The target was UPF0301 protein ENS88_07665 from Limisphaerales bacterium.

Target sequence: MAKKQKIPKSLKGYLLIDSGILGGSFFERTVVLICEHNSDGAFGLILNKPSPHRVGELTTISLPEEVMNELVYIGGPVQPQALTYLYTTPPSEPGNVLENLSVGHTLEELEEIAASNTAGRRLKLFAGYSGWAPNQLELELKRKYWLILPATIDLVFEIPAEDLWAMALRRRGDWRSILLSYTPPEVYWN

Starting minibinder: SEFERYMRIIEEFLERFEKALDEGNMEEYEKALDEFKEFLDENIADNPELMREIFEAAMELLDSR

Co-folded model of the target and the binder:
Amino acid sequence: MAKKQKIPKSLKGYLLIDSGILGGSFFERTVVLICEHNSDGAFGLILNKPSPHRVGELTTISLPEEVMNELVYIGGPVQPQALTYLYTTPPSEPGNVLENLSVGHTLEELEEIAASNTAGRRLKLFAGYSGWAPNQLELELKRKYWLILPATIDLVFEIPAEDLWAMALRRRGDWRSILLSYTPPEVYWN
Amino acid sequence: SEFERYMRIIEEFLERFEKALDEGNMEEYEKALDEFKEFLDENIADNPELMREIFEAAMELLDSR
Repeated sequence: MAKKQKIPKSLKGYLLIDSGILGGSFFERTVVLICEHNSDGAFGLILNKPSPHRVGELTTISLPEEVMNELVYIGGPVQPQALTYLYTTPPSEPGNVLENLSVGHTLEELEEIAASNTAGRRLKLFAGYSGWAPNQLELELKRKYWLILPATIDLVFEIPAEDLWAMALRRRGDWRSILLSYTPPEVYWN
Repeated sequence: SEFERYMRIIEEFLERFEKALDEGNMEEYEKALDEFKEFLDENIADNPELMREIFEAAMELLDSR
């Protein structure tokens, strides 16, 4: 009951939420969407670490103006120039992360998605990514580095970056997560 | 002290949560959670150093069990 969280065999489509012990690290107060998780390791994108750059500053392909004006997020410390994007998919096109959510990696696919621009489609772009070697994510979960939560479209696209960590914790609904959500960031030197 | 008073109140909430979960009484669990949120908002949320001290003490207490 007040026991350790039940861990599914694959965390694809889950959020990892800093459990409050990653202070001082790159992942302090982050929320990470796991896009792939299998015996070869895991791949994820930090959802709440915006960069100072907008999409239009980083690509030469023609994209709608509202996309060009979106912030680029820092998906993680690996390959900081690699571009990855998340987008919503309709029921007729099951996603590769969740049934309604896909991750993409090529500029050709991005251009097609942006050009087709279905009403209500959401799109978010990332520079760099987060990677785990085989068994590494499982060990980090055993060490309680992360709390987990099934991802939803609103958590991926709608909640402001500065609010996401606390909101994800409150969405978990257990008392430990709620108490944690009230703690201040560790890094304020002044 | 104010810290000791708040810790005592929080320990009472922890006991309510544990009892509700042990009994499978989710209605009481949710009620206790709402009251806990109210307590934190009303008494502690404006004092981040106190909140950090309370969080660390509460987690240490549970980890030592």

All structures and outcomes were computed rather than measured, so each verdict on binding is a prediction.

The first mutant changed binder Leu21 to Ile and Pro48 to Leu. Leu21 had rested against target Met1 and Ala2, and Pro48, in helix 3, against target Pro184. It scored level with the starting design, which remained the template. Ile21 met target Lys3 instead, and Leu48 added target Tyr188, apparently to little benefit.

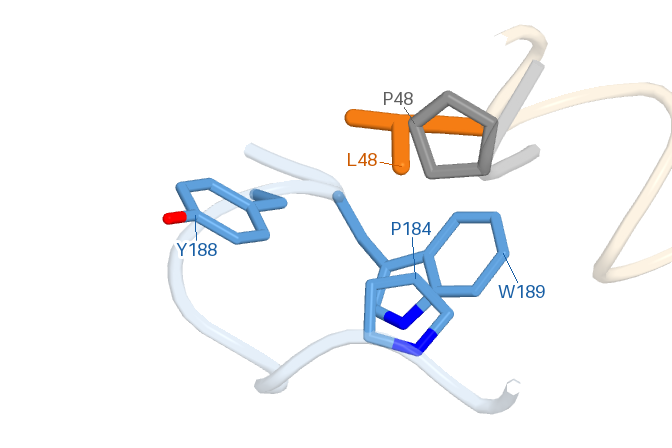
Pro48 to Leu near target Pro184, Tyr188 and Trp189, with the old side chain gray, the new one orange and target residues blue. The close-ups each come from a single predicted structure, whose polar contacts are dashed; the discussion ignores those that don't recur across predictions.

Next came Phe36 to His, Lys37 to Arg and Leu62 to Ala. Phe36, in helix 2, had touched target Trp175 and Leu179, Lys37 target Ile178, and Leu62 target Trp175. The mutant scored below the template and could not be placed reliably on the target. A polar histidine may have suited this hydrophobic patch poorly.

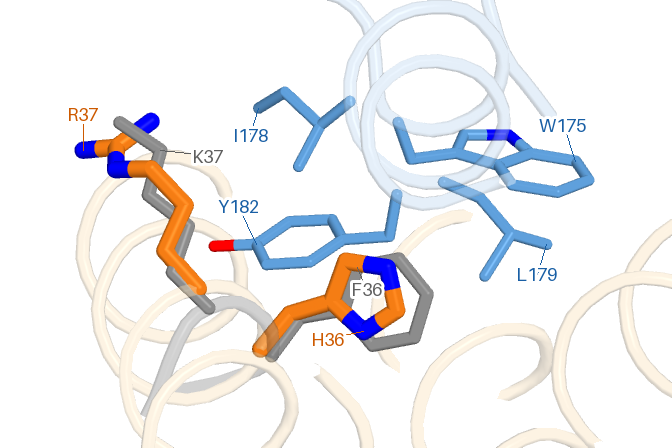
Lys37 to Arg and Phe36 to His, with target Trp175, Ile178, Leu179 and Tyr182.

Ala45 to Pro and Asp46 to Asn, in a binder loop, accompanied Leu61 to Glu. Only Ala45 had held a steady contact, with target Tyr182. The mutant matched the template. None of the new residues engaged the target, but binder Ile44 reached Tyr182, perhaps compensating.

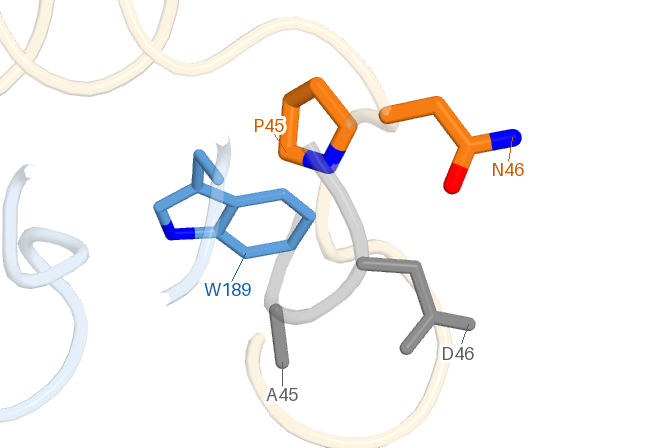
Ala45 to Pro and Asp46 to Asn near target Trp189, with the old binder superposed on the new pose.

Another mutant paired Ala45 to Glu with Phe55 to Pro, removing a helix 3 ring that lay on target Leu179, Leu180 and Thr183. It scored on a par with the template. Glu45 left Tyr182, and Pro55 kept only Leu179. Proline usually disrupts helices, and the contacts did not explain this tolerance.

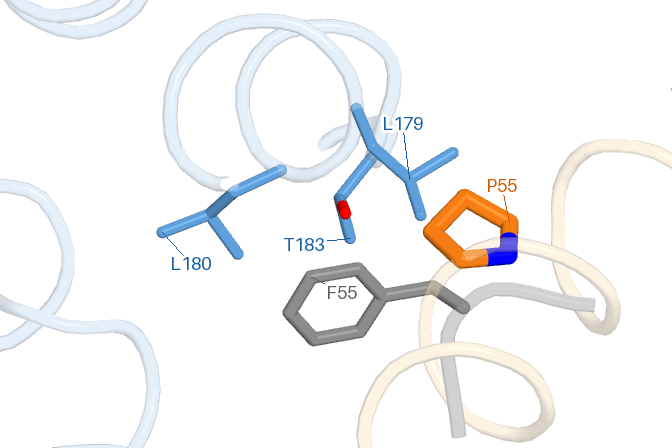
Phe55 to Pro, with target Leu179, Leu180 and Thr183.

Phe17 to Val and Asp22 to Tyr, in helix 1, were tested with Ala45 to Ile. Phe17 had leaned on target Trp175 and Ala45 on Tyr182, while Asp22 had no regular partner. The result fell below the template, and the binding mode became uncertain. Valine may have been too short to replace the ring.

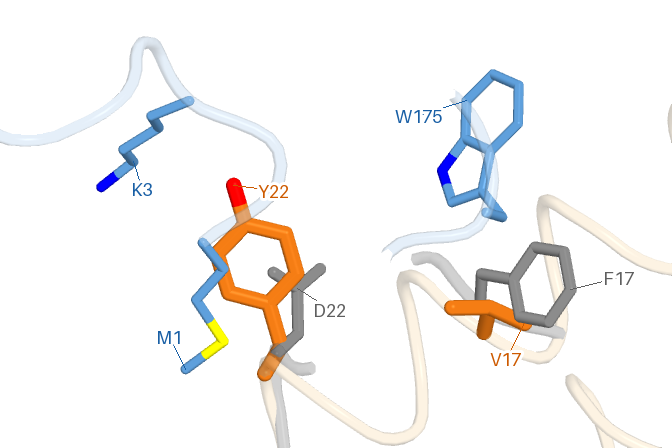
Phe17 to Val and Asp22 to Tyr near target Met1, Lys3 and Trp175, with the mutant superposed on the earlier pose.

Lys37 to Gln and Phe55 to Tyr altered the binder residues facing target Ile178 and the Leu179, Leu180 and Thr183 patch, respectively. This mutant scored above the template and replaced it. Gln37 lay against target Tyr182 and hydrogen-bonded to it through its own backbone. Tyr55 kept the old ring's partners and extended to target Trp189. Either replacement could have improved the fit.

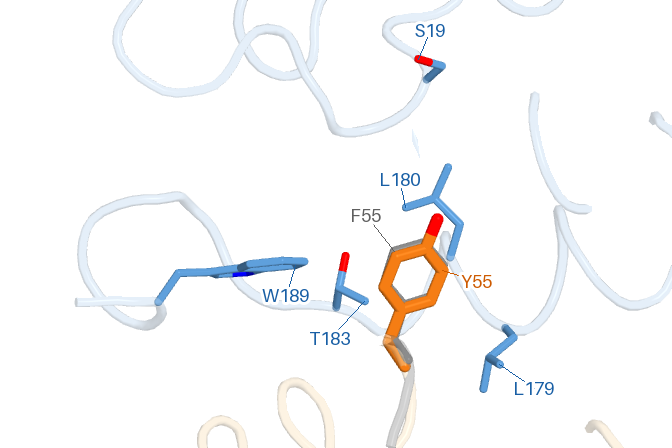
Phe55 to Tyr, with target Ser19, Leu179, Leu180, Thr183 and Trp189.

Leu21 to Ser, Gln37 to Leu and Glu56 to Ala followed. Leu21 had touched target Met1, Gln37 had engaged Tyr182, and Glu56 had grazed Trp189. Together they scored below the template. Ser21 and Ala56 lacked stable partners, and Leu37 kept the backbone hydrogen bond but packed on Ile178 instead. Binder Pro48 and Tyr55 also lost target Tyr188 and Trp189, suggesting a looser fit overall.

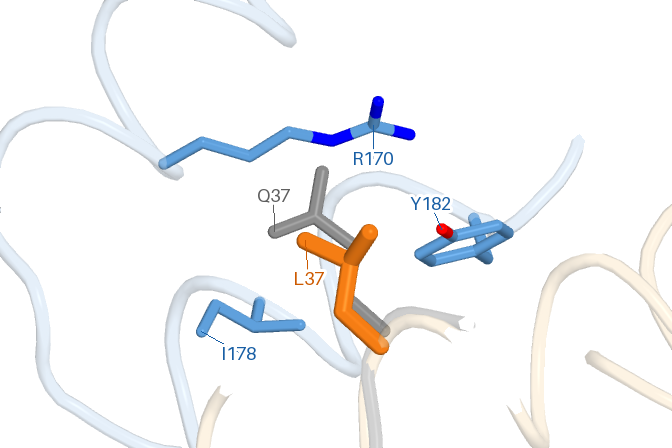
Gln37 to Leu, with target Arg170, Ile178 and Tyr182.

Leu33 to Gln, Phe36 to Leu and Leu62 to Gly replaced binder residues that all touched target Trp175. Leu33 had also met Gly173 and Ile178, Phe36 Ile178 and Leu179, and Leu62 Arg176. The mutant scored far above the template and became the new one. All three positions left Trp175. Gln33 hydrogen-bonded to the backbone of Gly173, Leu36 retained Ile178 and Leu179, and the Gly62 backbone bonded to Arg176. Binder Asp63 formed a salt bridge with that arginine, and binder Ile10 reached Leu179. Less bulk around the tryptophan may have let the helices settle and make these polar contacts, although no replacement was tested alone.

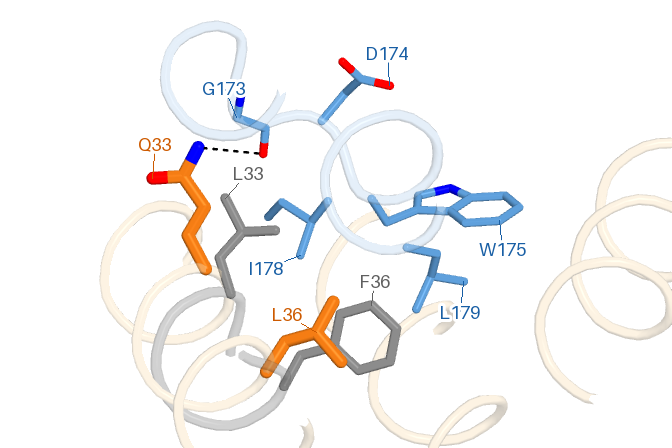
Leu33 to Gln and Phe36 to Leu, with target Gly173, Asp174, Trp175, Ile178 and Leu179.

The next replacements were Leu36 to Ile, Glu49 to Lys and Arg52 to Gln. Leu36 had covered target Ile178 and Leu179, Glu49 had no steady partner, and Arg52 only brushed Pro184. The mutant scored about the same as the template, which was kept. Gln52 settled on target Pro184 and Trp189, but Ile36 lost Leu179, so the effects may have cancelled.

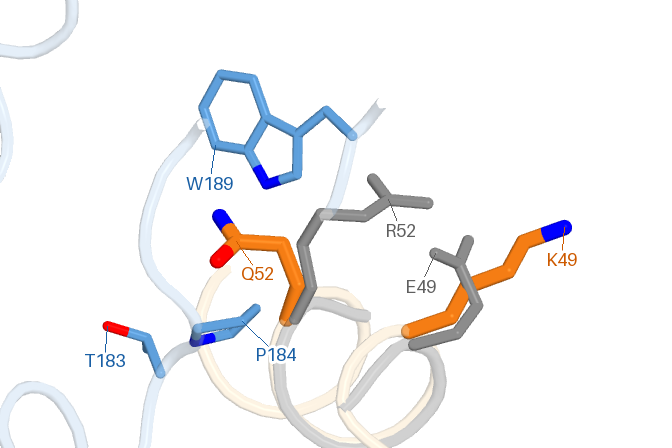
Arg52 to Gln and Glu49 to Lys, with target Thr183, Pro184 and Trp189.

Arg52 to Gln was then combined with Leu14 to Ile and Lys31 to Ala. Arg52 had skimmed target Pro184, Leu14 had touched Trp175, and Lys31 had made no lasting contact. This combination scored above the template and was carried forward. Gln52 again met Pro184 and Trp189, Ile14 kept Trp175, and Ala31 stayed clear of the target. Binder Phe17 gained Ile178, although the Asp63 salt bridge disappeared. Better packing was a plausible cause, but Gln52 could not take sole credit, having also appeared in the preceding tie.

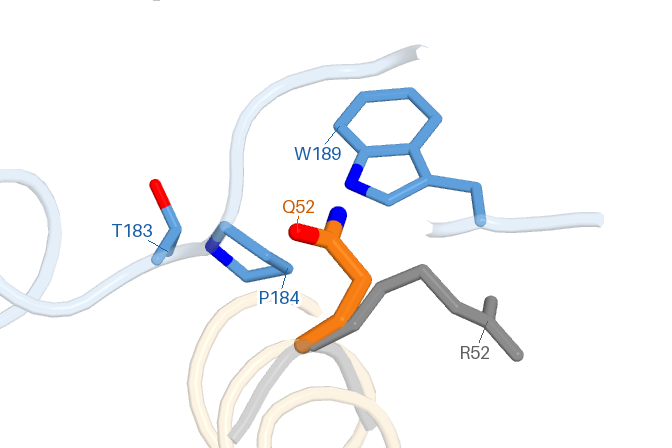
Arg52 to Gln, with target Thr183, Pro184 and Trp189.

Phe17 to Trp and Leu36 to Met changed the binder at target Ile178, where Phe17 also touched Trp175 and Leu36 Leu179. The mutant scored far below the template. Trp17 hydrogen-bonded to the Gly173 backbone and met Asp174 and Trp175, while Met36 touched only Trp175. Both had abandoned Ile178, and new hydrogen bonding apparently could not repay the lost hydrophobic packing.

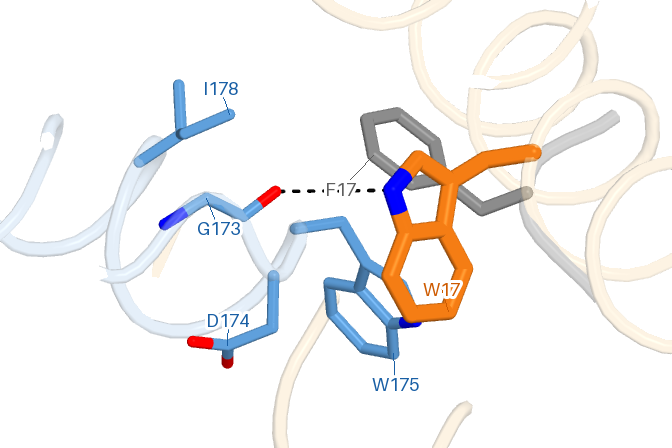
Phe17 to Trp, with target Gly173, Asp174, Trp175 and Ile178.

Ile10 to Leu and Leu40 to Ile exchanged isomers over target Leu179, with Leu40 also touching Tyr182. The score was essentially unchanged. Leu10 only skirted Leu179, whereas Ile40 kept both partners. The returning Asp63 salt bridge may have offset the packing lost by binder Phe17 and Leu36.

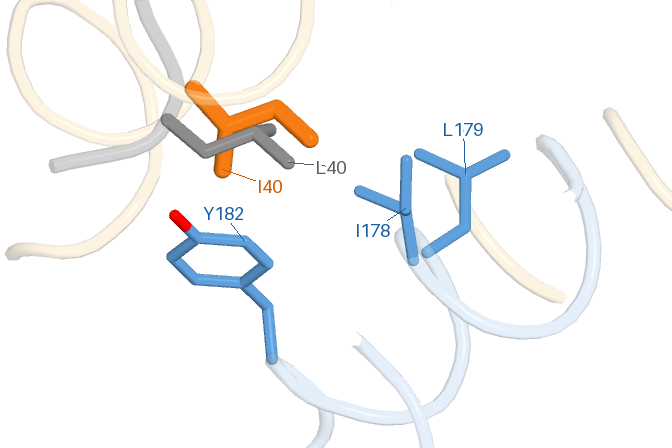
Leu40 to Ile, with target Ile178, Leu179 and Tyr182.

Helix 3 then received Pro48 to Ile, Met51 to Tyr and Gly62 to Trp. Pro48 had rested on target Pro184, Met51 on Leu179 and Tyr182, and Gly62 had bonded to Arg176. This mutant scored below the template. Ile48 kept Pro184, and Tyr51 added Thr183 and a hydrogen bond to the Leu179 backbone. Trp62 traded the Arg176 bond for packing on Trp175. The larger rings probably displaced their neighbours, since binder Leu40 lost Leu179 and Phe17 lost Ile178.

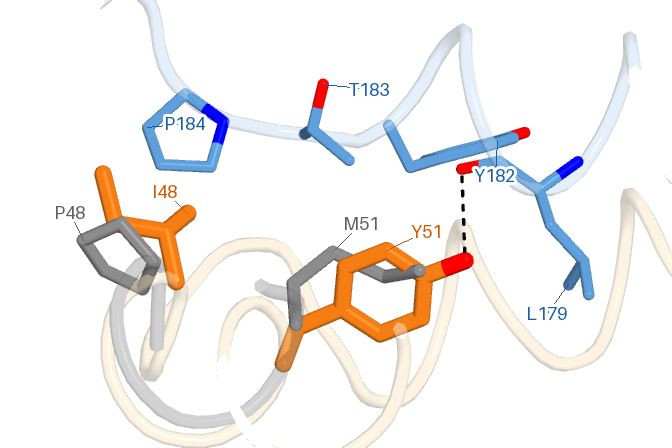
Met51 to Tyr and Pro48 to Ile, with target Leu179, Tyr182, Thr183 and Pro184.

Ile14 to Met and Asp41 to Asn altered binder residues that touched target Trp175 and hydrogen-bonded to Tyr182, respectively. The mutant scored level with the template. Both new residues preserved these contacts, suggesting that the bond to Tyr182 needed no negative charge.

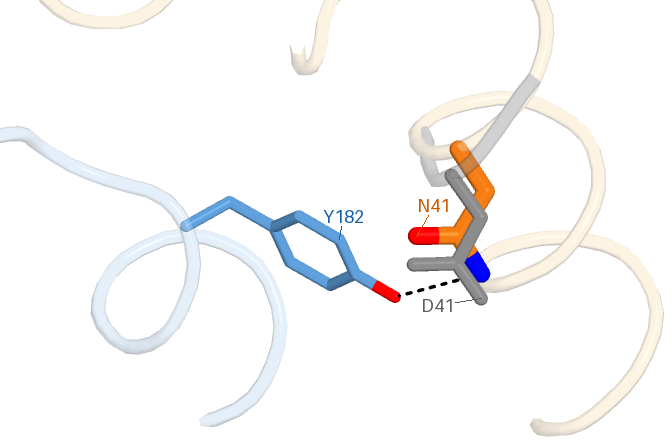
Asp41 to Asn, with target Tyr182.

Leu40 to Tyr, Met51 to Pro and Met59 to Ile came next. Leu40 and Met51 had shared target Leu179 and Tyr182, and Met59 had spanned Trp175 and Arg176. The score dropped far below the template's, with no dependable placement of the binder. Crowding by tyrosine or distortion of helix 3 could have been responsible.

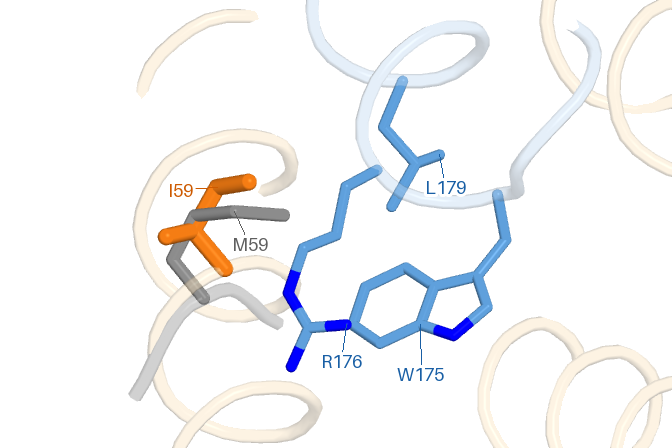
Met59 to Ile near target Trp175, Arg176 and Leu179, with the mutant superposed on the earlier pose.

Leu36 to Tyr and Met59 to Pro replaced the binder's contacts with target Ile178 and Leu179 and with Trp175 and Arg176, respectively. This mutant too scored far below the template. Tyr36 hydrogen-bonded to the Trp175 backbone but lost Leu179, Pro59 scarcely reached Arg176, and the Gly62 bond vanished. The ring may have crowded Trp175, while proline may have disturbed the end of helix 3.

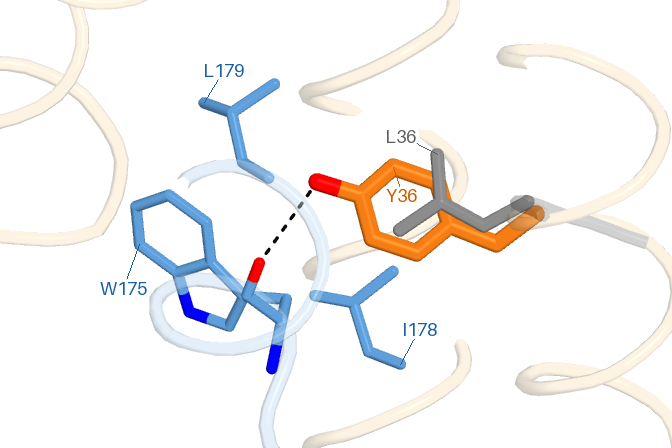
Leu36 to Tyr, with target Trp175, Ile178 and Leu179.

The best design carried Leu14 to Ile, Lys31 to Ala, Leu33 to Gln, Phe36 to Leu, Lys37 to Gln, Arg52 to Gln, Phe55 to Tyr and Leu62 to Gly. It scored far above the start, with a confidently predicted interface.

Final sequence: SEFERYMRIIEEFIERFEKALDEGNMEEYEAAQDELQEFLDENIADNPELMQEIYEAAMELGDSR

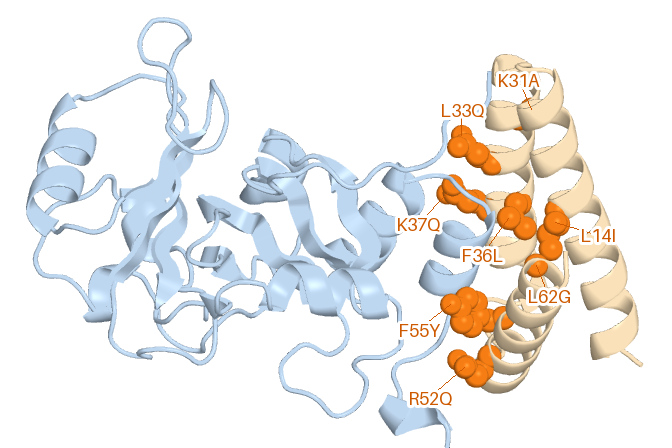
The final complex, with the target pale blue, the binder pale orange and side chains that differ from the start as orange spheres.

The predictions favored a binder that enclosed the target helix from Trp175 to Tyr182 with closely fitted hydrophobic side chains. Binder Ile14, Phe17 and Met59 covered Trp175, while Ile10, Leu36, Leu40, Met51 and Tyr55 surrounded Leu179. Polar residues suited the margins: Gln33 at target Gly173, Gln37 and Asp or Asn41 at Tyr182, and Gln52 at Pro184 and Trp189, with a small Gly62 beside Arg176. Conservative aliphatic exchanges at binder positions 10, 14, 36 and 40 were tolerated. The predictions disfavored combinations that introduced large rings at 36, 40, 51 or 62, replaced Phe17 or Met59, or put proline at 51, even when new hydrogen bonds formed. Because replacements always came in groups, these preferences for individual positions remained inferences.